Minibinder variants against diaminopimelate epimerase

The target was diaminopimelate epimerase from the Brucella/Ochrobactrum group, possibly a single domain of it. The site comprised a face of β-strands and adjoining loops.

Target sequence: MAVTLLHGTGNLICDGVDVGGVEFSIASPEDGPDVTRRGKVWGNKAAVAAAMNATKTELAVPESGGLLLLDIQEQDRDGGALFTVLQPATV

Starting binder, 94 residues: HIEIIKEKAEKIIEFLQQMEENPKKVEIYSKKIEEIMDEMLEIVKNDPKLKELAVKMKLEFLVEVHFYKITGGDIKDLPEDLIKIIKKYIKKLQ

The two are predicted to dock like this:
Amino acid sequence: MAVTLLHGTGNLICDGVDVGGVEFSIASPEDGPDVTRRGKVWGNKAAVAAAMNATKTELAVPESGGLLLLDIQEQDRDGGALFTVLQPATV
Amino acid sequence: HIEIIKEKAEKIIEFLQQMEENPKKVEIYSKKIEEIMDEMLEIVKNDPKLKELAVKMKLEFLVEVHFYKITGGDIKDLPEDLIKIIKKYIKKLQ
């Protein structure tokens, strides 16, 4: 299975509030438009901590102009967190 | 196919333990582990639940490897973090 990795910067939106800029990576399988994308956010401990405590976390990706709904997992030793992408970006 | 997939996941942990002992060989061990993950994906390609788990495991593994590459993180910590990921998915195979 071939995997595409996207690296960039964006903003975390927690319950409708922009809590700051972060770096991210997203891994996508090449053999489908699905749904099982996974990634990591890091580089802003306060923003990641806010995302851990939020009901709804989105990642604003300037390149695509879209929002990704994230399921944030536990924060790791570097202050970042792994996530799953839950739905496609809204237009 | 659960027992075969579990055996392969445990083999991945063995390579990660060897990577801990030989940090300079990270690329070699990472290639071997990716090959095992692709073998797992072929075995479970017709089992949607197991395929989903194997895909998620590979994606998280590669994201973590990528994170260490771009941040310049201490490569000696990478195997420990990867073992956590693999063990998480082994538990989901119960």
């Amino acid at each position: 299975m071939a995997v595409t990795l996207l690296h960039g910067t964006g903003n975390l939106i927690c319950d409708g509030v922009d809590v700051g800029g972060v770096e991210f990576s997203i891994a996508s399988p090449e053999d489908g438009p699905d749904v099982t994308r996974r990634g990591k956010v890091w580089g802003n401990k306060a923003a990641v901590a806010a995302a851990m405590n939020a009901t709804k976390t989105e990642l604003a990706v300037p390149e695509s102009g879209g929002l990704l709904l994230l399921d944030i997992q536990e924060q790791d030793r570097d202050g970042g967190a792994l996530f799953t992408v839950l739905q496609p970006a809204t237009v | 196919h659960i027992e075969i997939i579990k055996e392969k996941a445990e083999k991945i942990i063995e390579f990660l333990q060897q990577m801990e002992e030989n940090p300079k060989k990270v690329e070699i061990y990472s290639k071997k582990i990716e090959e095992i993950m692709d073998e797992m994906l072929e075995i479970v390609k017709n089992d949607p639940k197991l395929k989903e788990l194997a895909v998620k495991m590979k994606l998280e593994f590669l994201v973590e490897v990528h994170f260490y590459k771009i941040t310049g993180g201490d490569i000696k910590d990478l195997p420990e973090d990867l073992i956590k990921i693999i063990k998480k998915y082994i538990k989901k195979l119960q």

All structures and binding outcomes here were computed, not measured. A script chose the mutations, and each variant was built from and compared with the current lead. Residues belong to the binder unless marked as the target's.

The first variant combined K58→L and I70→A in helix 3. K58 had hydrogen-bonded to the backbone of target M1, and I70 had rested against target H7. The variant was predicted to perform like the starting design, which remained the lead. L58 still touched M1 without the hydrogen bond, and A70 only grazed the target, suggesting that neither original interaction was essential.

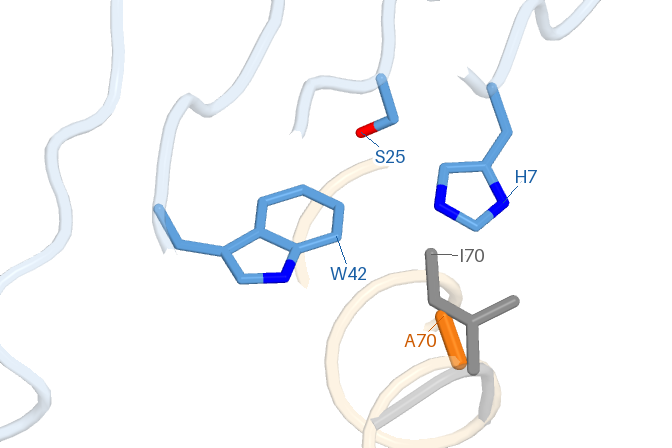
I70→A near target H7, S25 and W42, with the old side chain gray, the new one orange and target residues blue. The close-ups each come from a single predicted structure, whose polar contacts are dashed; the discussion ignores those that don't recur across predictions.

L62→V and D81→N changed a helix 3 contact with target V3 and a helix 4 salt bridge to target R77. The predicted effect on binding was an improvement, and this became the current lead. V62 reached both V3 and L5 of the target, while N81 lay at the edge of target D76 and D78. A better hydrophobic fit or less charge near those aspartates could have been responsible.

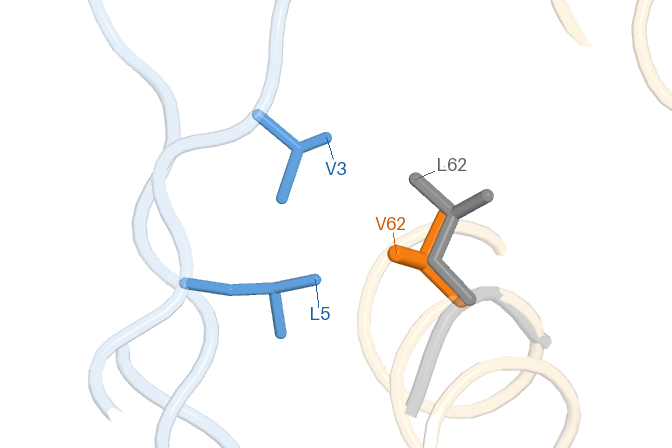
L62→V beside target V3 and L5.

Next came Q17→E, K56→S and F67→H. Q17 had no steady target contact, K56 lay against the like-charged target R38, and F67 touched target K40, W42 and D78. Predicted affinity turned out higher, and all three were carried forward. S56 hydrogen-bonded to R38, H67 retained the K40 and W42 contacts, and E17 stayed off the interface. Relief of repulsion at R38 was a plausible, though not isolated, cause.

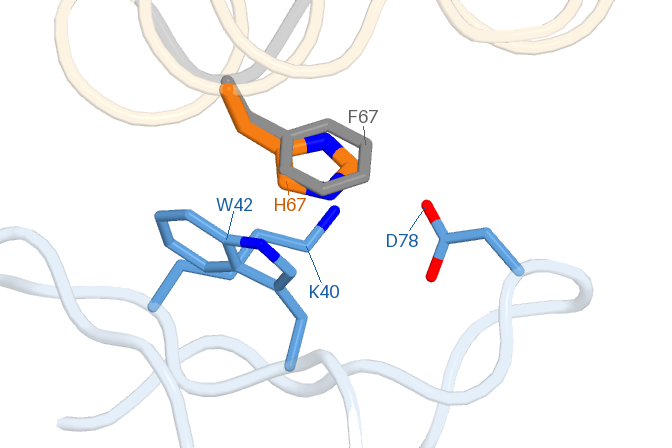
F67→H among target K40, W42 and D78.

L41→I, V62→I and T71→V altered residues touching target M1, target V3 and L5, and target W42, respectively. Modeling suggested that the binder retained its affinity, and the lead stood. Each replacement kept the same partners, consistent with tolerance of similarly sized aliphatic side chains.

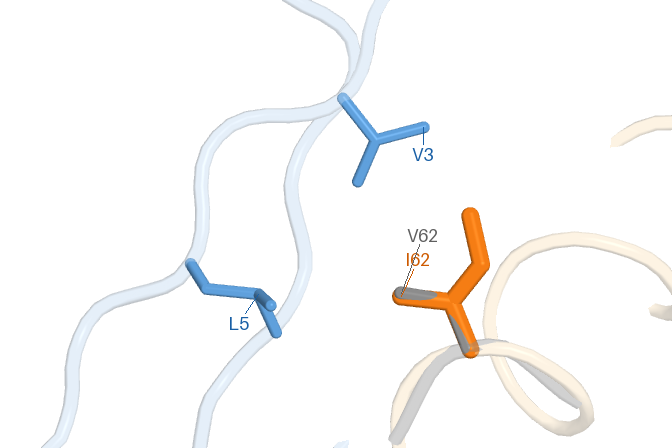
V62→I beside target V3 and L5.

V62→Y, V63→K and H67→L replaced helix 3 residues that met target V3 and L5, target A27, G39 and K40, and target K40 and W42, respectively. Predicted affinity decreased sharply, and the variant was dropped. No reliable binding pose emerged, so crowding by tyrosine or repulsion between K63 and target K40 remained conjecture.

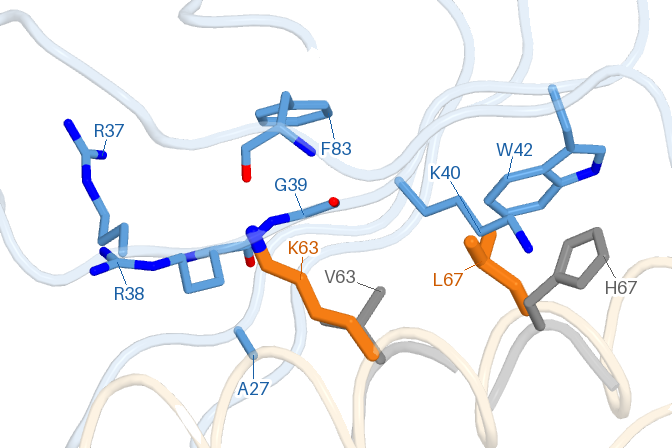
V63→K and H67→L overlaid on the earlier design's pose, near target A27, G39, K40 and W42.

D38→E, E64→K and I85→V were tested together. D38 had hydrogen-bonded to the target M1 backbone, E64 had paired with target K40 near target D76 and D78, and I85 had touched target L82. The mutations were predicted to leave a poorer binder and were discarded. E38 kept its hydrogen bond, K64 switched its salt bridge to D76, and V85 lost contact. The new ion pair apparently did not offset the losses.

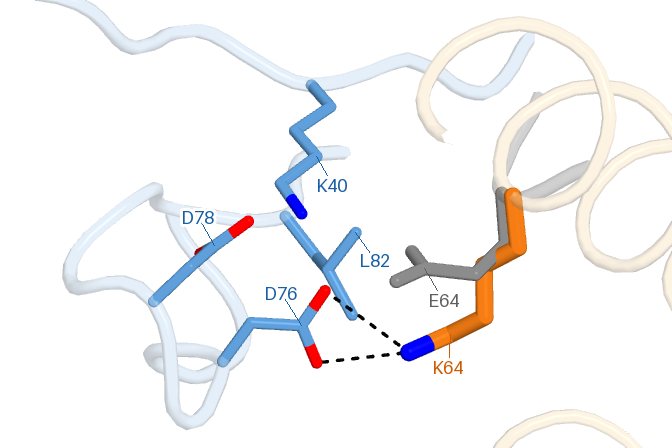
E64→K among target K40, D76, D78 and L82.

K51→Y and E60→L changed a residue with no steady target contact and one salt-bridged to target R38. The variant was predicted to match the current lead and was not adopted. Y51 brushed target M1, and L60 still lay against R38, suggesting that nonpolar contact could stand in for the salt bridge.

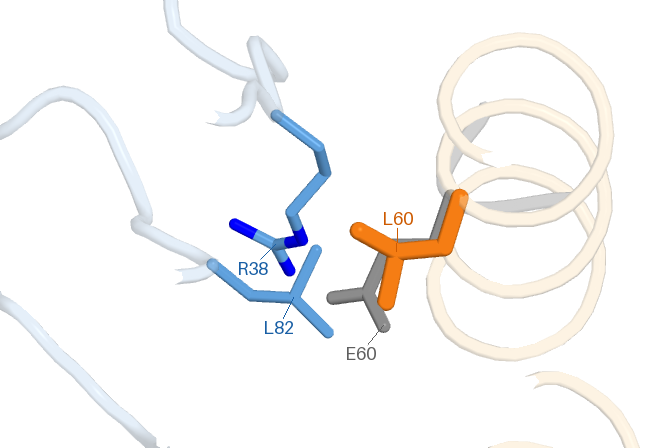
E60→L near target R38 and L82.

I33→V, away from the interface, was paired with I70→A, where isoleucine had touched target H7 and W42. The computed effect was neutral, leaving the lead in place. A70 kept only a marginal contact with W42, again implying little need for bulk there.

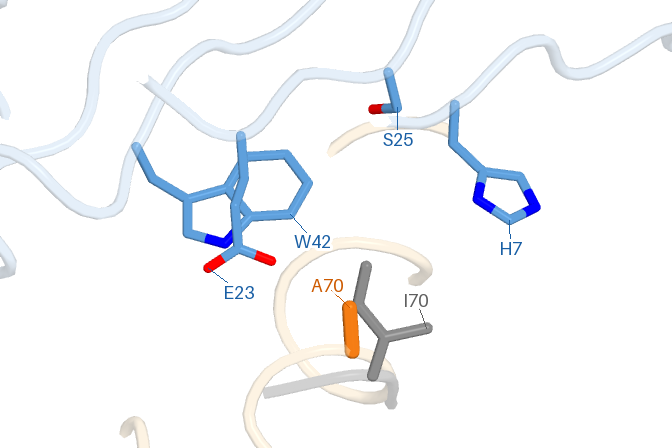
I70→A near target H7, E23, S25 and W42.

V62→F, T71→M and I85→W enlarged residues that met target V3 and L5, target W42 and target L82, respectively. Predicted affinity was lower, and the variant was set aside. W85 added a contact with target E74, but F62 lost L5 and M71 scarcely reached W42. The larger side chains may have disturbed how helix 3 sat.

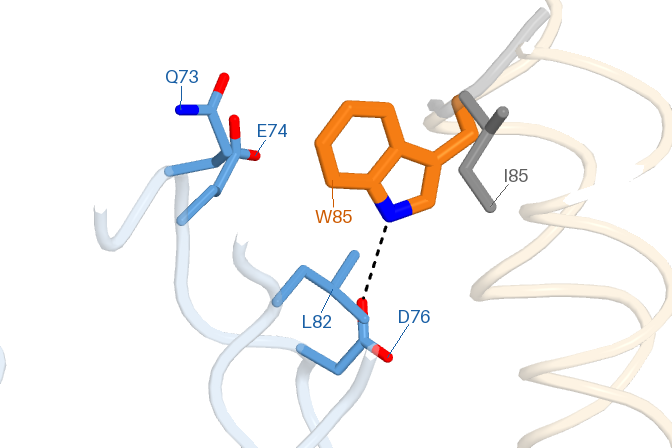
I85→W near target Q73, E74, D76 and L82.

D38→S, K58→V and L59→A replaced two hydrogen-bond partners of the target M1 backbone and a leucine touching target V3, A27, S28, P29, T36 and R38. Modeling indicated a large loss of affinity, and none was kept. Both hydrogen bonds disappeared, and A59 merely grazed A27. Removing so much of the leucine's hydrophobic contact probably contributed, although the mutations were not separated.

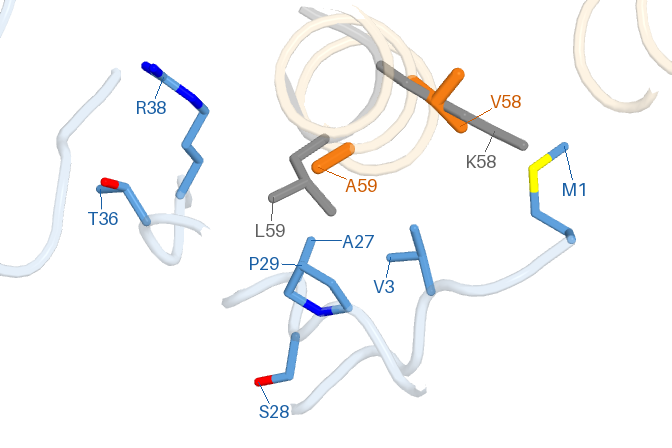
L59→A and K58→V near target M1, V3, A27, P29 and R38.

E60→Y, N81→Y and Y89→K followed. E60 had paired with target R38, Y89 had brushed it, and N81 had lightly touched target K40, D76 and D78. Computed affinity decreased, so the lead was retained. Both new tyrosines reached target L82, and Y60 hydrogen-bonded to target T84, but K89 made no steady contact and V62 lost target V3. The added bulk may have shifted existing contacts.

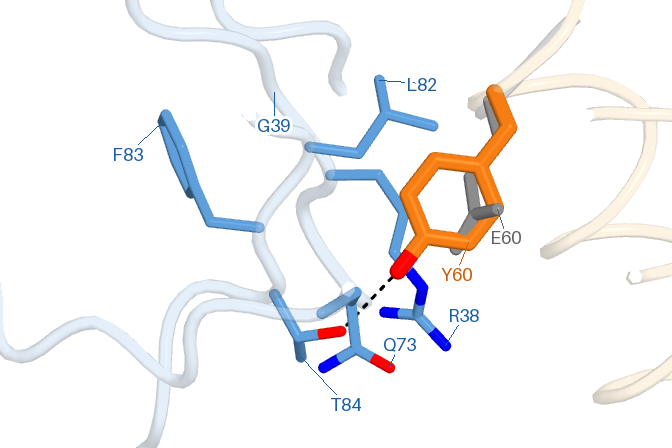
E60→Y near target R38, L82 and T84.

L41→R, S56→F and L59→I altered a contact with target M1, the hydrogen bond to target R38 and the leucine's broad contact patch. The result was predicted to be a poorer binder and was not pursued. R41 still touched M1, F56 met target T36 and R38 without the hydrogen bond, and I59 reached only target A27, P29 and R38. Isoleucine's different branching appeared to fit less well.

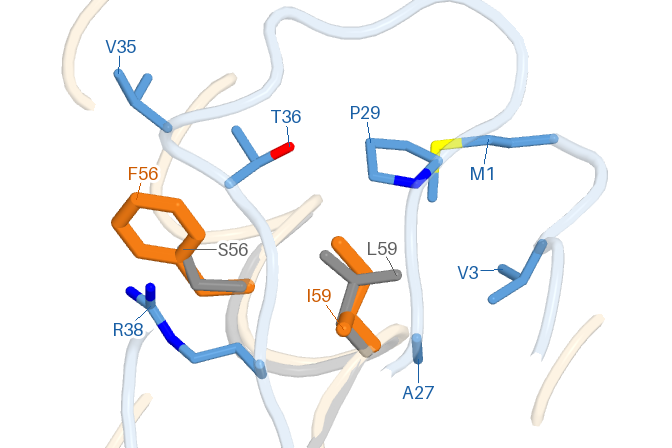
L59→I and S56→F near target V3, A27, P29, T36 and R38.

S56→M, K58→W and H67→L replaced residues hydrogen-bonded to target R38 and M1, and the histidine beside target K40 and W42. The variant was predicted to underperform the current lead by a wide margin and was dropped. It could not be placed reliably on the target, so contacts offered no explanation. H67→L had also accompanied the earlier loss of pose, making it suspect, though unproven.

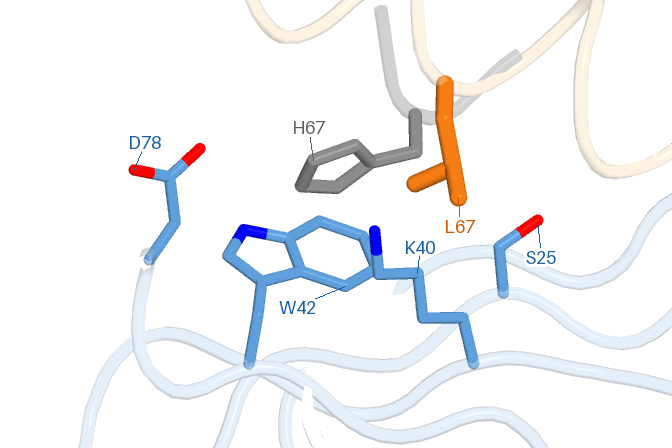
H67→L near target S25, K40, W42 and D78.

D38→Y, E52→Y and L59→T changed a hydrogen-bond partner of target M1, a residue skirting target T36 and R38, and the broadly engaged leucine. The predicted effect was a reduction in binding, and the lead stood. Y38 lost contact, Y52 met T36, and T59 kept only target A27, P29 and R38. Threonine, like alanine and isoleucine, seemed unable to cover the leucine's patch.

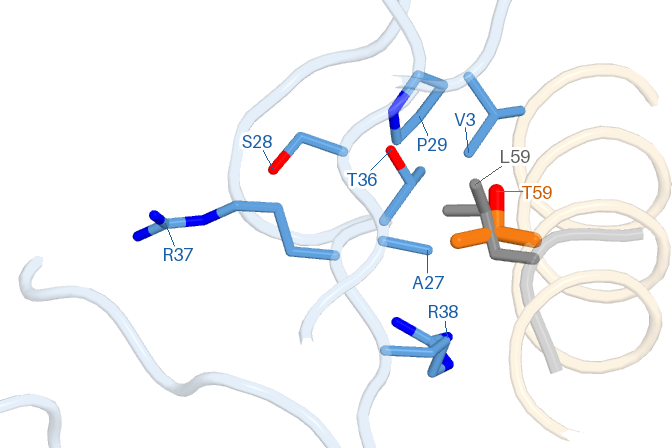
L59→T near target V3, A27, S28, P29, T36 and R38.

L53→I, E60→L and K84→R changed the residue salt-bridged to target R38 and two with no steady target contact. Predicted affinity came out higher, and this became the current lead. I53 remained off the interface, L60 lay against R38, and R84 formed salt bridges with target E74 and D76. Because E60→L had appeared in a neutral variant, arginine's pairing with this acidic patch was the likeliest cause, though it was not tested alone.

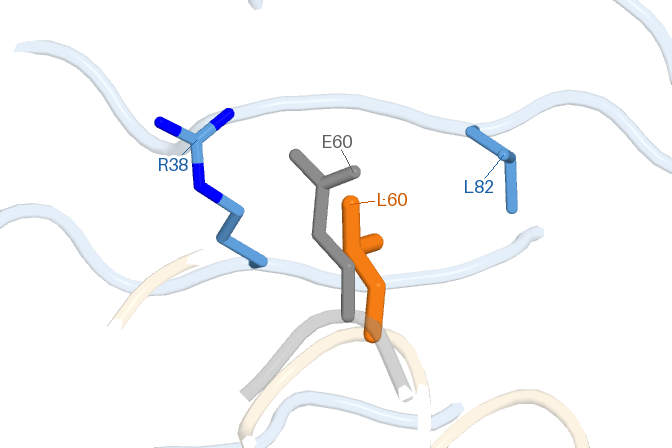
E60→L beside target R38 and L82.

L41→W, S56→Y and V62→W placed aromatic rings at positions touching target M1, R38 and V3, respectively. Modeling suggested that the binder lost much of its affinity, and the variant was discarded. All three kept their partners and W62 also reached target L5, but the hydrogen bond from position 56 vanished. The contacts explained little of so large a drop, although crowding was possible.

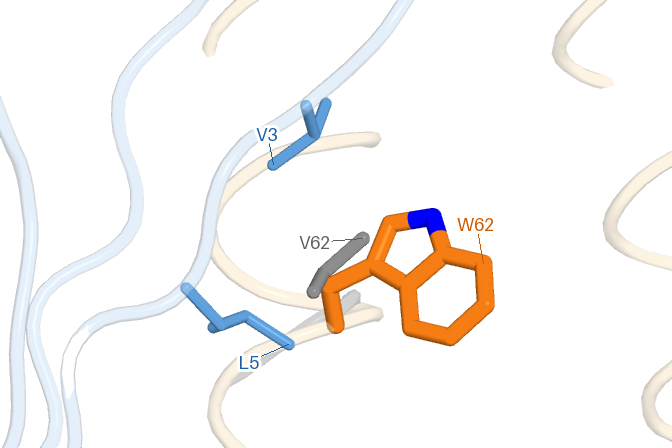
V62→W beside target V3 and L5.

The best design overall carried Q17→E, L53→I, K56→S, E60→L, L62→V, F67→H, D81→N and K84→R. It was predicted to bind far better than the starting design, with a confidently modeled interface.

Final binder: HIEIIKEKAEKIIEFLEQMEENPKKVEIYSKKIEEIMDEMLEIVKNDPKLKEIAVSMKLLFVVEVHHYKITGGDIKDLPENLIRIIKKYIKKLQ

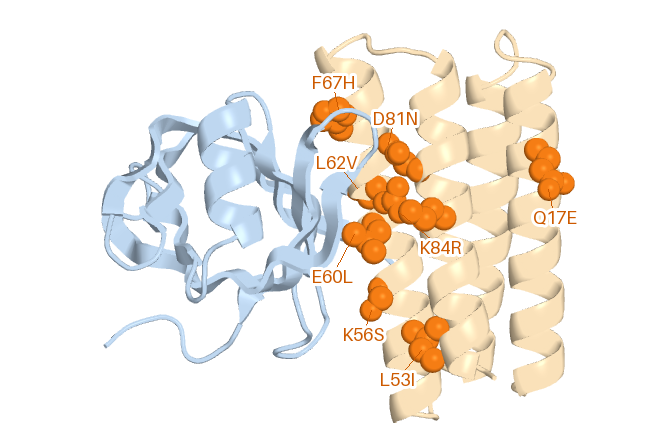
The final complex, with the target pale blue, the binder pale orange and side chains differing from the start as orange spheres.

The predictions favored an interface carried by helix 3, with leucine at 59 covering target V3, A27, S28, P29 and R38. They favored valine or isoleucine at 62 beside target V3, serine at 56 to hydrogen-bond with target R38, and histidine at 67 against target K40 and W42. V63 and E64 also met target K40, while D38, L41 and K58 held target M1. On helix 4, neutral N81 and positive R84 suited the target's acidic E74, D76 and D78. Position 70 tolerated alanine, and position 60 accepted glutamate or leucine.

The predictions disfavored replacing L59, aromatic rings at 62, large side chains at 56, leucine at 67 and lysine at 63 or 64. Each of these was tested only alongside other mutations, so the preferences remained inferences.